Engineer: The binder covers a patch of helices, strands and loops on a CobW/HypB/UreG nucleotide-binding domain-containing protein from a Candidatus Bathyarchaeota archaeon.

The target is MVSVFMKPKLVLIGGFLGSGKTTLLLRLGEALTNEHGKRVVMITNDQGEVLVDSVIAKDYGFETAEIIRGCFCCNFQIFIKHAQKILEELRPDVILAEPVGSCSGLMPTLYRPIQEFYSGEFKLAPLIIMVDASRLLKLHQEINLLDAGDPIAYLIASQIKEGEIMCINKVDLVDDSTIMDTLSLLRRMRPEAEFVLTSAKFNVGVDKVVDVILKGVSRRLPYPDVDMIKYTEAELELAWFDGLYEVKSEGSFNPMDFIKEVLEDVVGQIASHNGFIAHVKAYLRTPNRAFKASVTSTDSNVDIGGPESVEHTNSGVLLVNARVKLSPEKLSEIVNIALEKKALKYNVTLPKIRAEAYRPKPPKPQFYIPYSRG

The starting minibinder is MAEMAFISGFRALLRSLKAEGKITEEESRAFFSKQLDLLLRYAKGMSEEEARKELEELIRELEEYAEKRR

In silico complex, binder last:
């Protein structure tokens, strides 16, 4: 086939904020490239001016990454143009795409329009929805995913109810009974799905997801209509903070301790205001290393990622993202106070490059194809 | 909720053997993956009796592997 290009596999990995989508994407890209000889391109999505997930992907050494701001469904024509450009310029075997963690309705607004209008250019893998095994049962106790009265519960439930492959991630953090109870809940919510168990952080079960990507094709499974009122309410529930800072010190400091303590302060302040955490993360890039911290609840410890040995540093670039049920003004205040306090403690300065707090725009999908095709 | 008493302890065994140097980190993750496969098949309808037998076999495999290697 000298003049004909093979259709790339287009892979979407959805799921709620903090479920580990970016980590799984990195593991998949690594495995597909190194173990299967595939050319892989990533499309990441960050809302706002600070692009934490895409910076992380580039720092882990992927050959290419593209960034689409905003929801893929609301920017379908932009998403498709980027995917077509990637196909023409890079001739990938696999395109891995990470929608915003607050996106739902991926089947009617993305998968179905691609199948209907672009099937000659892309082959769709089964829709993968990630679920955090360490969090789902507690979220269900707090906001009742089965009755979806709470806007955040509606969002999470709607993501689950369209999954073709449910990826239960972070199984390293929970015992077997929690995994079984999580499976039981998910089977009630989405009986049509197949399941994989992963620890993306420790590269466990990633081979099962690779097999799904390489061998599977998206099926015509049932999916619910999107209640646009509830979806809009859910999108507006969370305030978003995105910050980008230089870090400078006359001496030296421990970068892992610094970002860990910043997040501990942020979490404590959110807890004192009875705030709901969807996800809080920080990424600190020093000249030679990168350090990551993240939190998904007020009750959990800060999850740390980085090299085994921690080199002290005198400089770096700090990215902070927070997705929290508080006002944007309160969230910004909490983050700024935590940064100021820890900057003083560690004798660093944090010149602001860019920071903003906001609520996302209401979703306005460009296409919508219901399951029964209206 | 499902009764998981017969499956409990496998992860503690993995941690113990790794701490004793009898298996590597990669080997521990490989056996963890095998346990996860068993959990998933059990969730899909494997009988408790079958799951117990497979878990006992997995434990024997792990212990024999650790004994021969160390």
């Amino acid at each position: 086939m000298v003049s004909v290009f093979m259709k790339p596999k287009l892979v979407l990995i959805g799921g709620f904020l903090g479920s580990g989508k970016t980590t799984l994407l990195l593991r998949l890209g690594e495995a597909l490239t190194n173990e299967h000889g595939k050319r892989v391109v990533m499309i990441t999505n960050d809302q706002g001016e600070v692009l934490v997930d895409s910076v992380i992907a580039k720092d882990y050494g992927f050959e290419t990454a593209e960034i689409i701001r905003g929801c893929f469904c609301c920017n379908f024509q932009i998403f498709i143009k980027h995917a077509q450009k990637i196909l023409e310029e890079l001739r990938p075997d696999v395109i891995l795409a990470e929608p915003v963690g607050s996106c739902s309705g991926l089947m009617p607004t993305l998968y179905r329009p691609i199948q209907e209008f672009y099937s000659g250019e892309f082959k769709l893998a089964p829709l993968i929805i990630m679920v955090d095994a360490s969090r789902l049962l507690k979220l269900h106790q707090e906001i009742n995913l089965l009755d979806a009265g709470d806007p955040i519960a509606y969002l999470i439930a709607s993501q689950i109810k369209e999954g073709e492959i449910m990826c239960i991630n972070k199984v390293d953090l929970v015992d077997d009974s929690t995994i079984m109870d999580t499976l039981s809940l998910l089977r009630r919510m989405r009986p049509e799905a197949e399941f994989v168990l992963t620890s993306a952080k420790f590269n466990v079960g990633v081979d099962k997801v690779v097999d799904v990507i390489l061998k599977g094709v998206s099926r015509r499974l049932p999916y619910p209509d999107v209640d646009m009122i509830k979806y809009t309410e859910a999108e507006l529930e969370l305030a978003w903070f995105d910050g980008l800072y230089e870090v400078k010190s006359e001496g030296s400091f421990n970068p892992m301790d610094f970002i860990k303590e910043v997040l501990e302060d942020v979490v404590g302040q959110i807890a004192s205001h009875n705030g709901f955490i969807a996800h809080v993360k920080a990424y600190l890039r020093t000249p030679n290393r990168a350090f990551k911290a993240s939190v998904t609840s007020t009750d959990s410890n800060v999850d740390i990622g980085g090299p085994e040995s921690v080199e002290h540093t005198n400089s770096g670039v700090l990215l902070v993202n927070a997705r929290v049920k508080l006002s944007p003004e309160k969230l910004s205040e909490i983050v700024n106070i935590a940064l100021e306090k820890k900057a003083l403690k560690y004798n660093v300065t944090l010149p602001k490059i860019r920071a903003e707090a906001y609520r996302p725009k209401p979703p306005k999908p460009q296409f919508y194809i219901p399951y029964s095709r209206g | 909720m499902a009764e998981m008493a017969f499956i409990s302890g496998f992860r503690a065994l993995l941690r113990s053997l790794k701490a004793e140097g009898k298996i590597t980190e990669e080997e521990s993750r490989a056996f963890f993956s095998k346990q996860l496969d068993l959990l998933l098949r059990y969730a899909k309808g494997m009988s408790e009796e079958e799951a117990r037998k497979e878990l006992e076999e997995l434990i024997r495999e792990l212990e024999e592997y650790a004994e021969k290697r160390r």

Analyst: That surface mixes hydrophobic side chains with charged ones. Residues numbered above 70 are the target's, and the rest are the binder's. Every structure and binding outcome here is computed from modelled complexes, not measured.

Engineer: Take the starting design as the running best. Might F32Y+D37W+A43E be expected to bind more poorly?

Analyst: Yes, far poorer binding is expected. All three mutations sit in the binder's second helix. Tyr32 gains a hydrogen bond to the target's Val171 backbone but loses Asp172, and Glu43 gains a salt bridge with Arg187. Trp37 only grazes Lys208, where Asp37 forms a salt bridge. Losing that charge pair may contribute, though the mutations can't be judged separately.

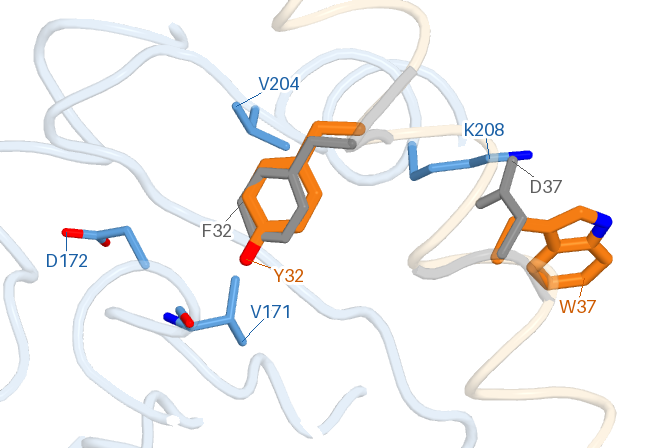
F32Y and D37W beside Val171, Asp172, Val204 and Lys208, with old side chains gray, new ones orange and target residues blue. Throughout, dashed lines are the polar contacts of just the one model drawn; a bond that most other predictions lack is treated as absent in the text.

Engineer: Does R29M+Q35N+L36P hurt predicted binding?

Analyst: Yes, badly, and the model finds no reliable placement for this candidate. In the running best, Arg29 lies against the target's Phe202 and Val204, Gln35 hydrogen-bonds to Asp176, and Leu36 covers Val171 and Leu197. Proline lacks the backbone hydrogen a helix needs, so Pro36 may distort the main binding helix.

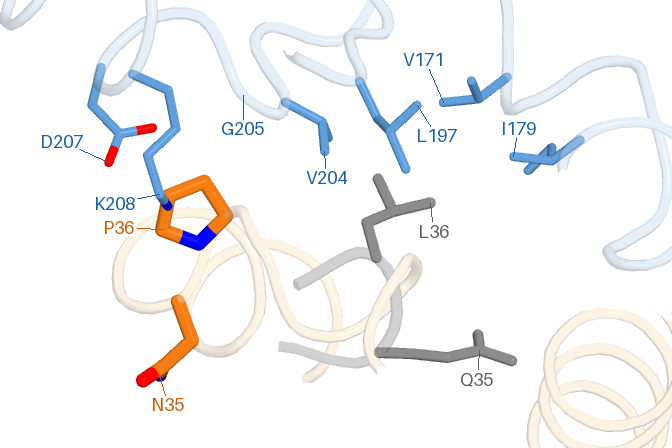
L36P and Q35N, overlaid on the earlier design's pose, near Val171, Leu197 and Val204.

Engineer: Tell me what Q35L+D37L+K44L does to predicted affinity.

Analyst: It lowers it sharply, again leaving the binding position uncertain. Leucine can supply neither Gln35's hydrogen bond to the target's Asp176 nor Asp37's salt bridge with Lys208, while Lys44 only brushes Arg187 to begin with. Stripping polar groups from beside charged partners is a plausible cause.

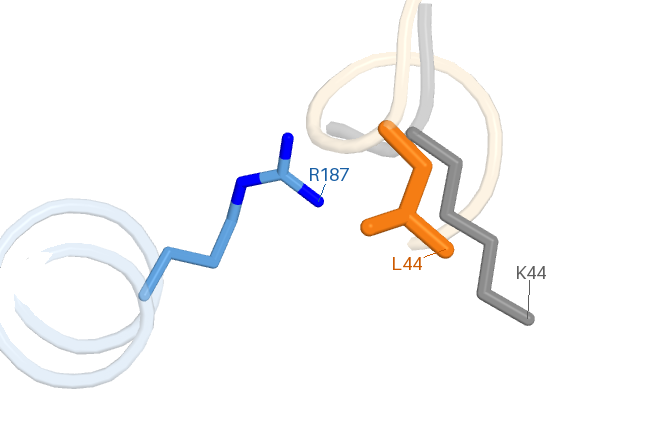
K44L beside the target's Arg187.

Engineer: If M4Q+F32E+Q35F were made, would you expect a stronger or weaker binder?

Analyst: Neither; predicted binding is comparable, so the running best stays. Met4, in the binder's opening loop, rests on Asp176 and Met180, whereas Gln4 just skims Ser177. Glu32 keeps only Val204 of Phe32's partners, and Phe35 lies against Asp176 without the hydrogen bond. Arg29 shifts from Phe202 to Asn203, and Leu36 leaves Val171 as Leu40 reaches Leu197. The contacts don't explain why so much change is tolerated.

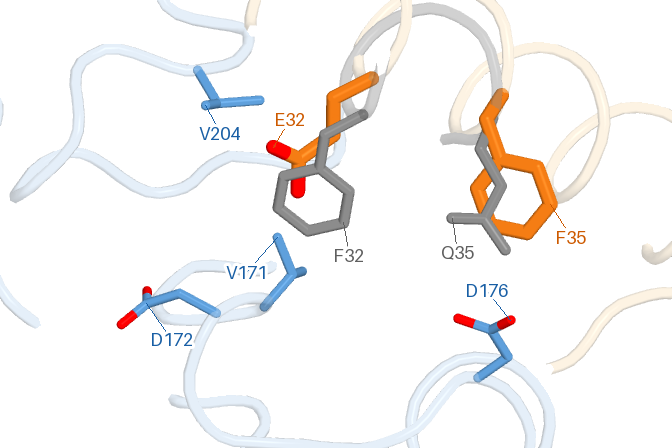
F32E and Q35F with Val171, Asp172, Asp176 and Val204.

Engineer: Suppose R11K+S33D+L36A were present. Would the predictions show a poorer binder?

Analyst: Yes, a much poorer one. Lys11, in the first helix, preserves Arg11's salt bridge with Asp176 and its hydrogen bonds to the Val171 and Val174 backbone. But Asp33 replaces a marginally involved serine with a negative charge near the target's Asp207, and the small Ala36 loses Val171. Asp37's salt bridge also disappears. Repulsion and thinner packing could both contribute.

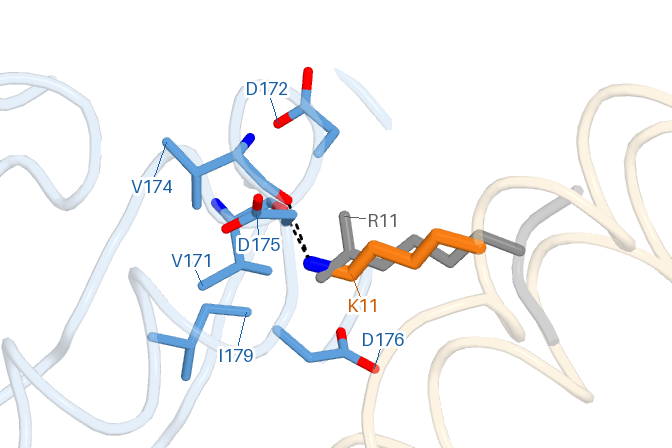
R11K near Val171, Val174 and Asp176.

Engineer: Might R11K+F32L+S33V be expected to weaken binding?

Analyst: Yes, a large drop is predicted. Lys11 again keeps the polar contacts, and Val33, like serine, hardly engages the target. Leu32 retains Val204 but loses Val171 and Asp172, while Arg29 leaves Phe202. Glu32 loses the same partners in a candidate that holds level, so those losses are an incomplete explanation. Lysine may be an imperfect stand-in for arginine, which offers more hydrogen-bond donors.

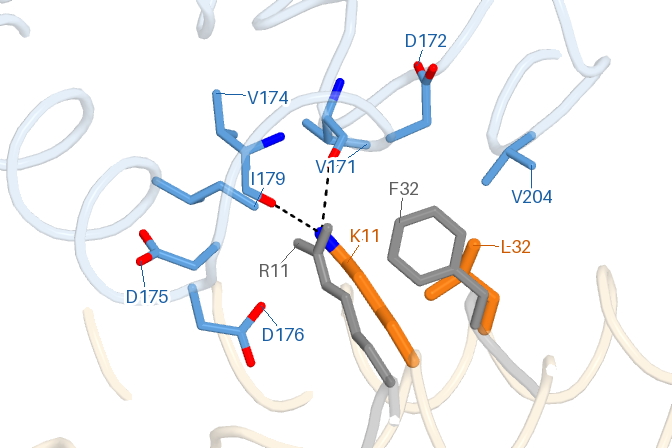
R11K and F32L with Val171, Asp172, Val174, Asp176 and Val204.

Engineer: Does L40D+Y42W+A43P hurt binding in the model?

Analyst: Yes, severely, and no dependable complex emerges. Leu40 normally sits on the target's Leu183 and Phe195, Tyr42 on Met180, and Ala43 on Met180 and Leu183. Aspartate would bring a charge to this greasy patch, and proline could disrupt the helix. Either might obscure whatever Trp42 does.

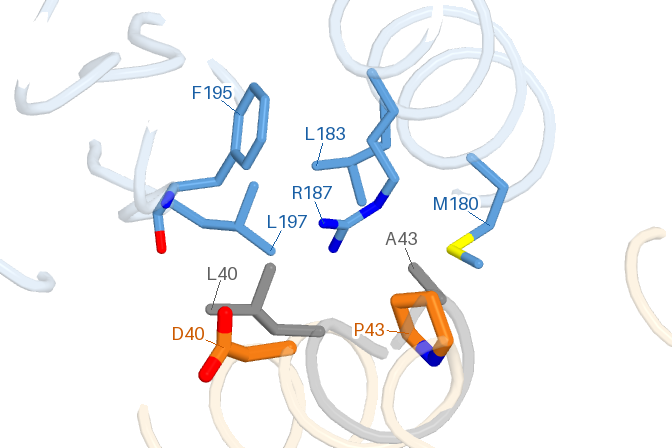
L40D and A43P near Met180, Leu183, Arg187 and Phe195.

Engineer: Tell me what A2E+L40Y+A43V is expected to do to affinity.

Analyst: It should lower it. Position 2 makes no lasting contact before or after. Tyr40 keeps Phe195 but trades Leu183 for Lys208. Val43 adds Phe195 and a backbone hydrogen bond to Arg187, while farther along the helix Arg29 loses Val204 and its hydrogen bond to Phe202. The bulkier side chains may change how the helix sits.

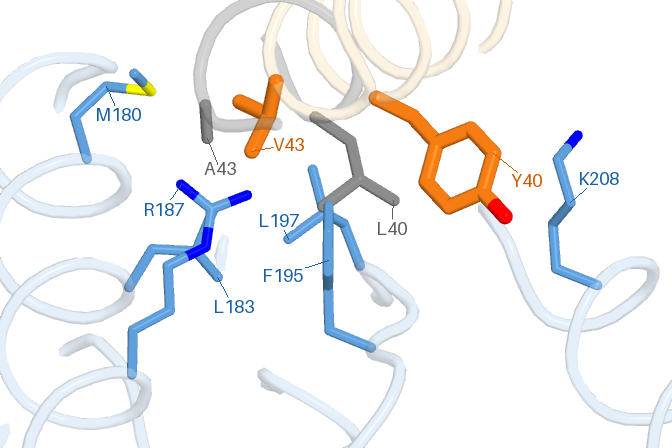
A43V and L40Y with Met180, Leu183, Arg187, Phe195 and Lys208.

Engineer: With A2F+R29H+F32Y, would you predict a stronger or weaker binder?

Analyst: Weaker. Phe2 finds no stable partner, and His29 reproduces Arg29's contacts with the target's Phe202 and Val204, including the backbone hydrogen bond. Tyr32 again exchanges Asp172 for a hydrogen bond to Val171. Such small contact changes leave the decline without a clear cause.

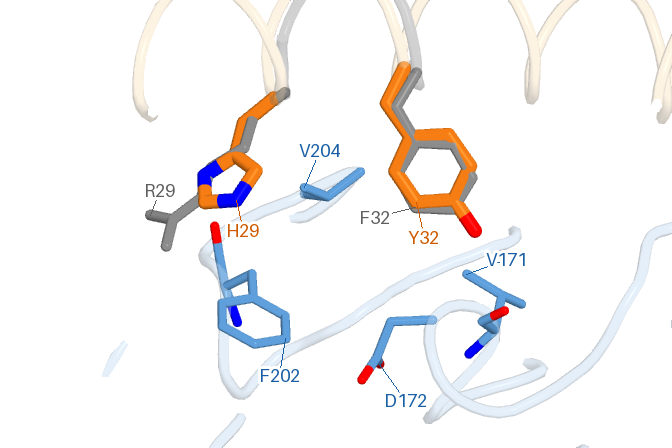
F32Y and R29H beside Val171, Asp172, Phe202 and Val204.

Engineer: Suppose we had M4L+I7M+A43S. Would modelled binding be poorer?

Analyst: No, better, and this candidate becomes the running best. Leu4 keeps Met4's contacts, while Met7 touches Asp176 more lightly than Ile7. Ser43 gives up Leu183 but stays on Met180 and hydrogen-bonds to Arg187 through both backbone and side chain. A small polar residue plausibly suits this boundary between hydrophobic and charged surface, although the gain belongs to the three mutations together.

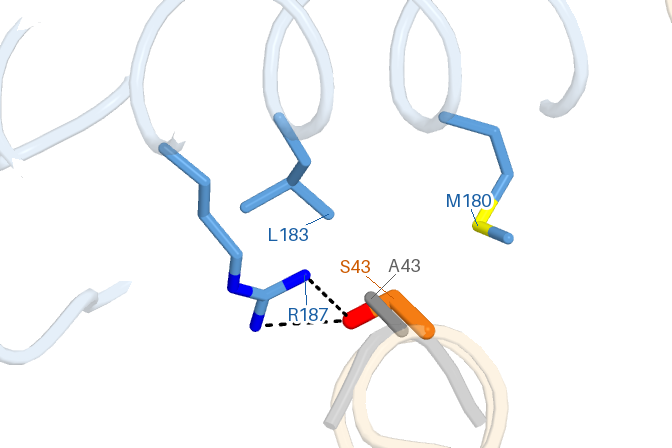
A43S with Met180, Leu183 and Arg187.

Engineer: On that new background, might A2K+R15E+K44E be expected to bind more poorly?

Analyst: No, it should bind better, so these mutations are carried forward too. Lys2 now rests against the target's Met180, although Leu4 loses Asp176 and Tyr42 loses Met180. Position 15 has no persistent contact either way. Lys44 grazes Arg187 and Glu194, and Glu44 grazes only Arg187. A negative charge may be more comfortable near that arginine, but no salt bridge appears, so this is an inference.

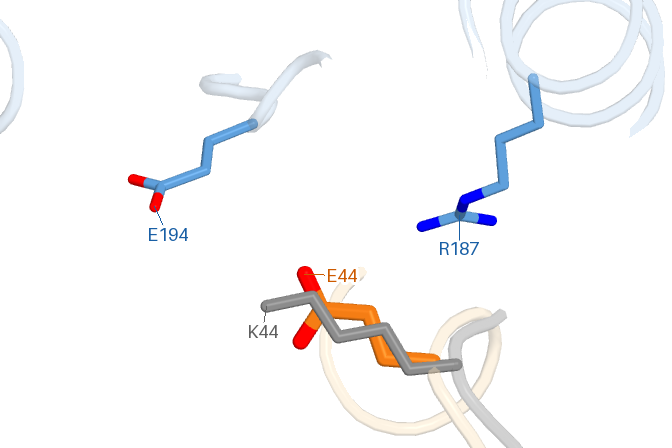
K44E near Arg187 and Glu194.

Engineer: Does R11E+R29Q+L36E hurt the predicted binding of that running best?

Analyst: Yes, greatly, and the model can't settle on a binding arrangement. Glu11 would face the target's Asp176 with a like charge and couldn't donate Arg11's hydrogen bonds. Glu36 would put another charge where leucine covers Val171 and Leu197. Both look unfavorable, and the effect of Gln29 at Phe202 and Val204 is unresolved.

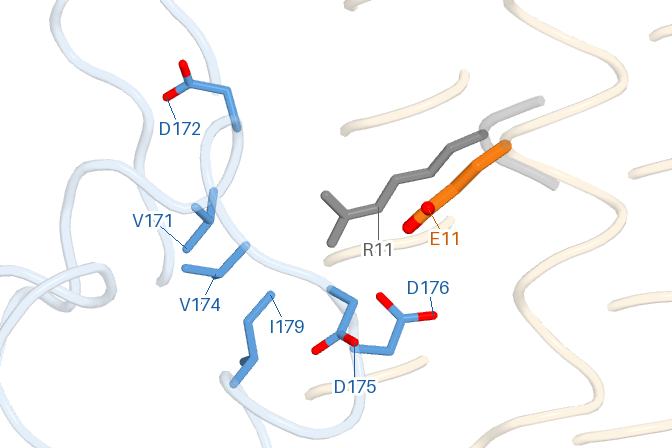
R11E, overlaid on the earlier design's pose, near Val171, Val174 and Asp176.

Engineer: Tell me how R29S+S33F+L40Y changes computed affinity.

Analyst: It lowers it. Ser29 hydrogen-bonds to the Phe202 backbone but loses Arg29's packing against Phe202 and Val204. Phe33 presses on Val204, Gly205 and Lys208, which serine only skims, and Tyr40 keeps both Leu183 and Phe195. The added bulk may fit poorly, or it may simply fail to make up for the shorter residue at 29.

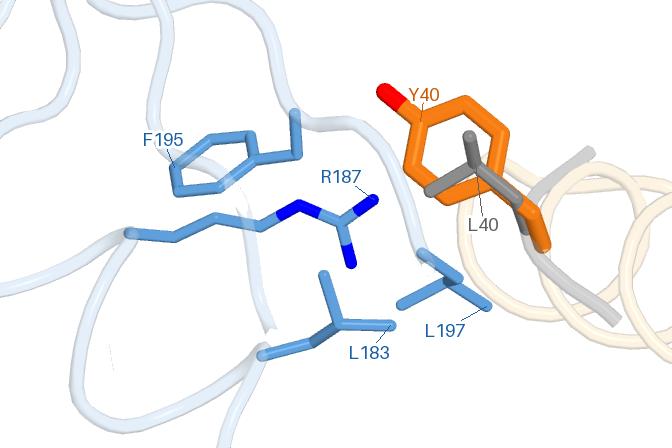
L40Y with Leu183, Arg187, Phe195 and Leu197.

Engineer: If R11I+F32Y+Q35W were made, would the prediction be stronger or weaker binding?

Analyst: Weaker, so the running best stands. Ile11 has no lasting contact, forfeiting Arg11's salt bridge and backbone hydrogen bonds, which seems the likeliest cost. Trp35 leans on Asp176 without Gln35's hydrogen bond, though the binder's Ser8 now supplies one. Tyr32 once more bonds to Val171 and loses Asp172.

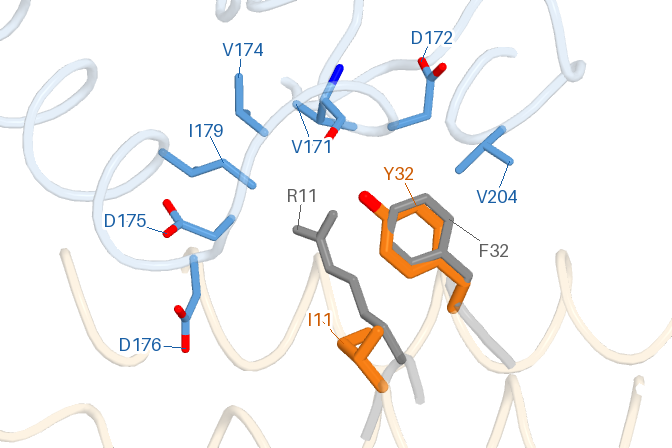
F32Y and R11I with Val171, Asp172, Val174, Asp176 and Val204.

Engineer: Which design comes out best overall?

Analyst: The one carrying A2K+M4L+I7M+R15E+A43S+K44E. It is predicted to bind better than the start, with a confidently modelled interface.

Its sequence is MKELAFMSGFRALLESLKAEGKITEEESRAFFSKQLDLLLRYSEGMSEEEARKELEELIRELEEYAEKRR

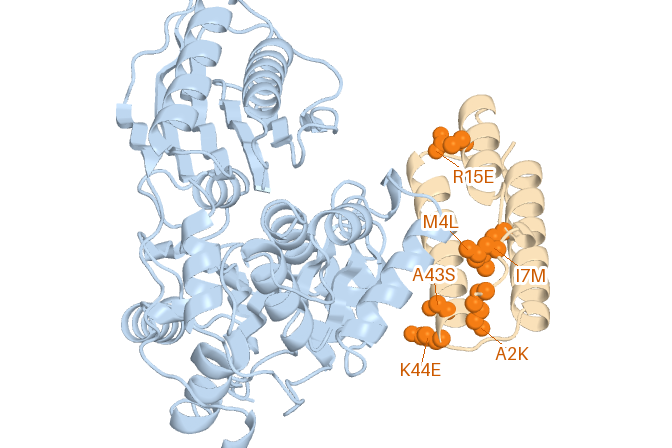
The whole final complex, with the target pale blue, the binder pale orange and side chains that differ from the start as orange spheres.

Engineer: So what does this target want from a binder?

Analyst: The predictions favor an intact second helix laying hydrophobic side chains along the patch: Phe32 on the target's Val171 and Val204, Leu36 on Val171 and Leu197, Leu39 on Ile179 and Met180, and Leu40 on Leu183 and Phe195. Around them, Arg11 pairs with Asp176 and the nearby backbone, Gln35 bonds to Asp176, Asp37 pairs with Lys208, and the long Arg29 lies across Phe202 and Val204. Positions 32 and 35 tolerate change in one combination.

At the edge, the favored design has a small hydrogen-bonding Ser43 and an acidic Glu44 near Arg187, with Lys2 and Leu4 against Met180. The predictions argue against proline in the binding helix, acidic residues at 11, 33, 36 or 40, hydrophobic replacements for Asp37, and tyrosine at 32 or 40. Each of these preferences is inferred from mutations made in groups.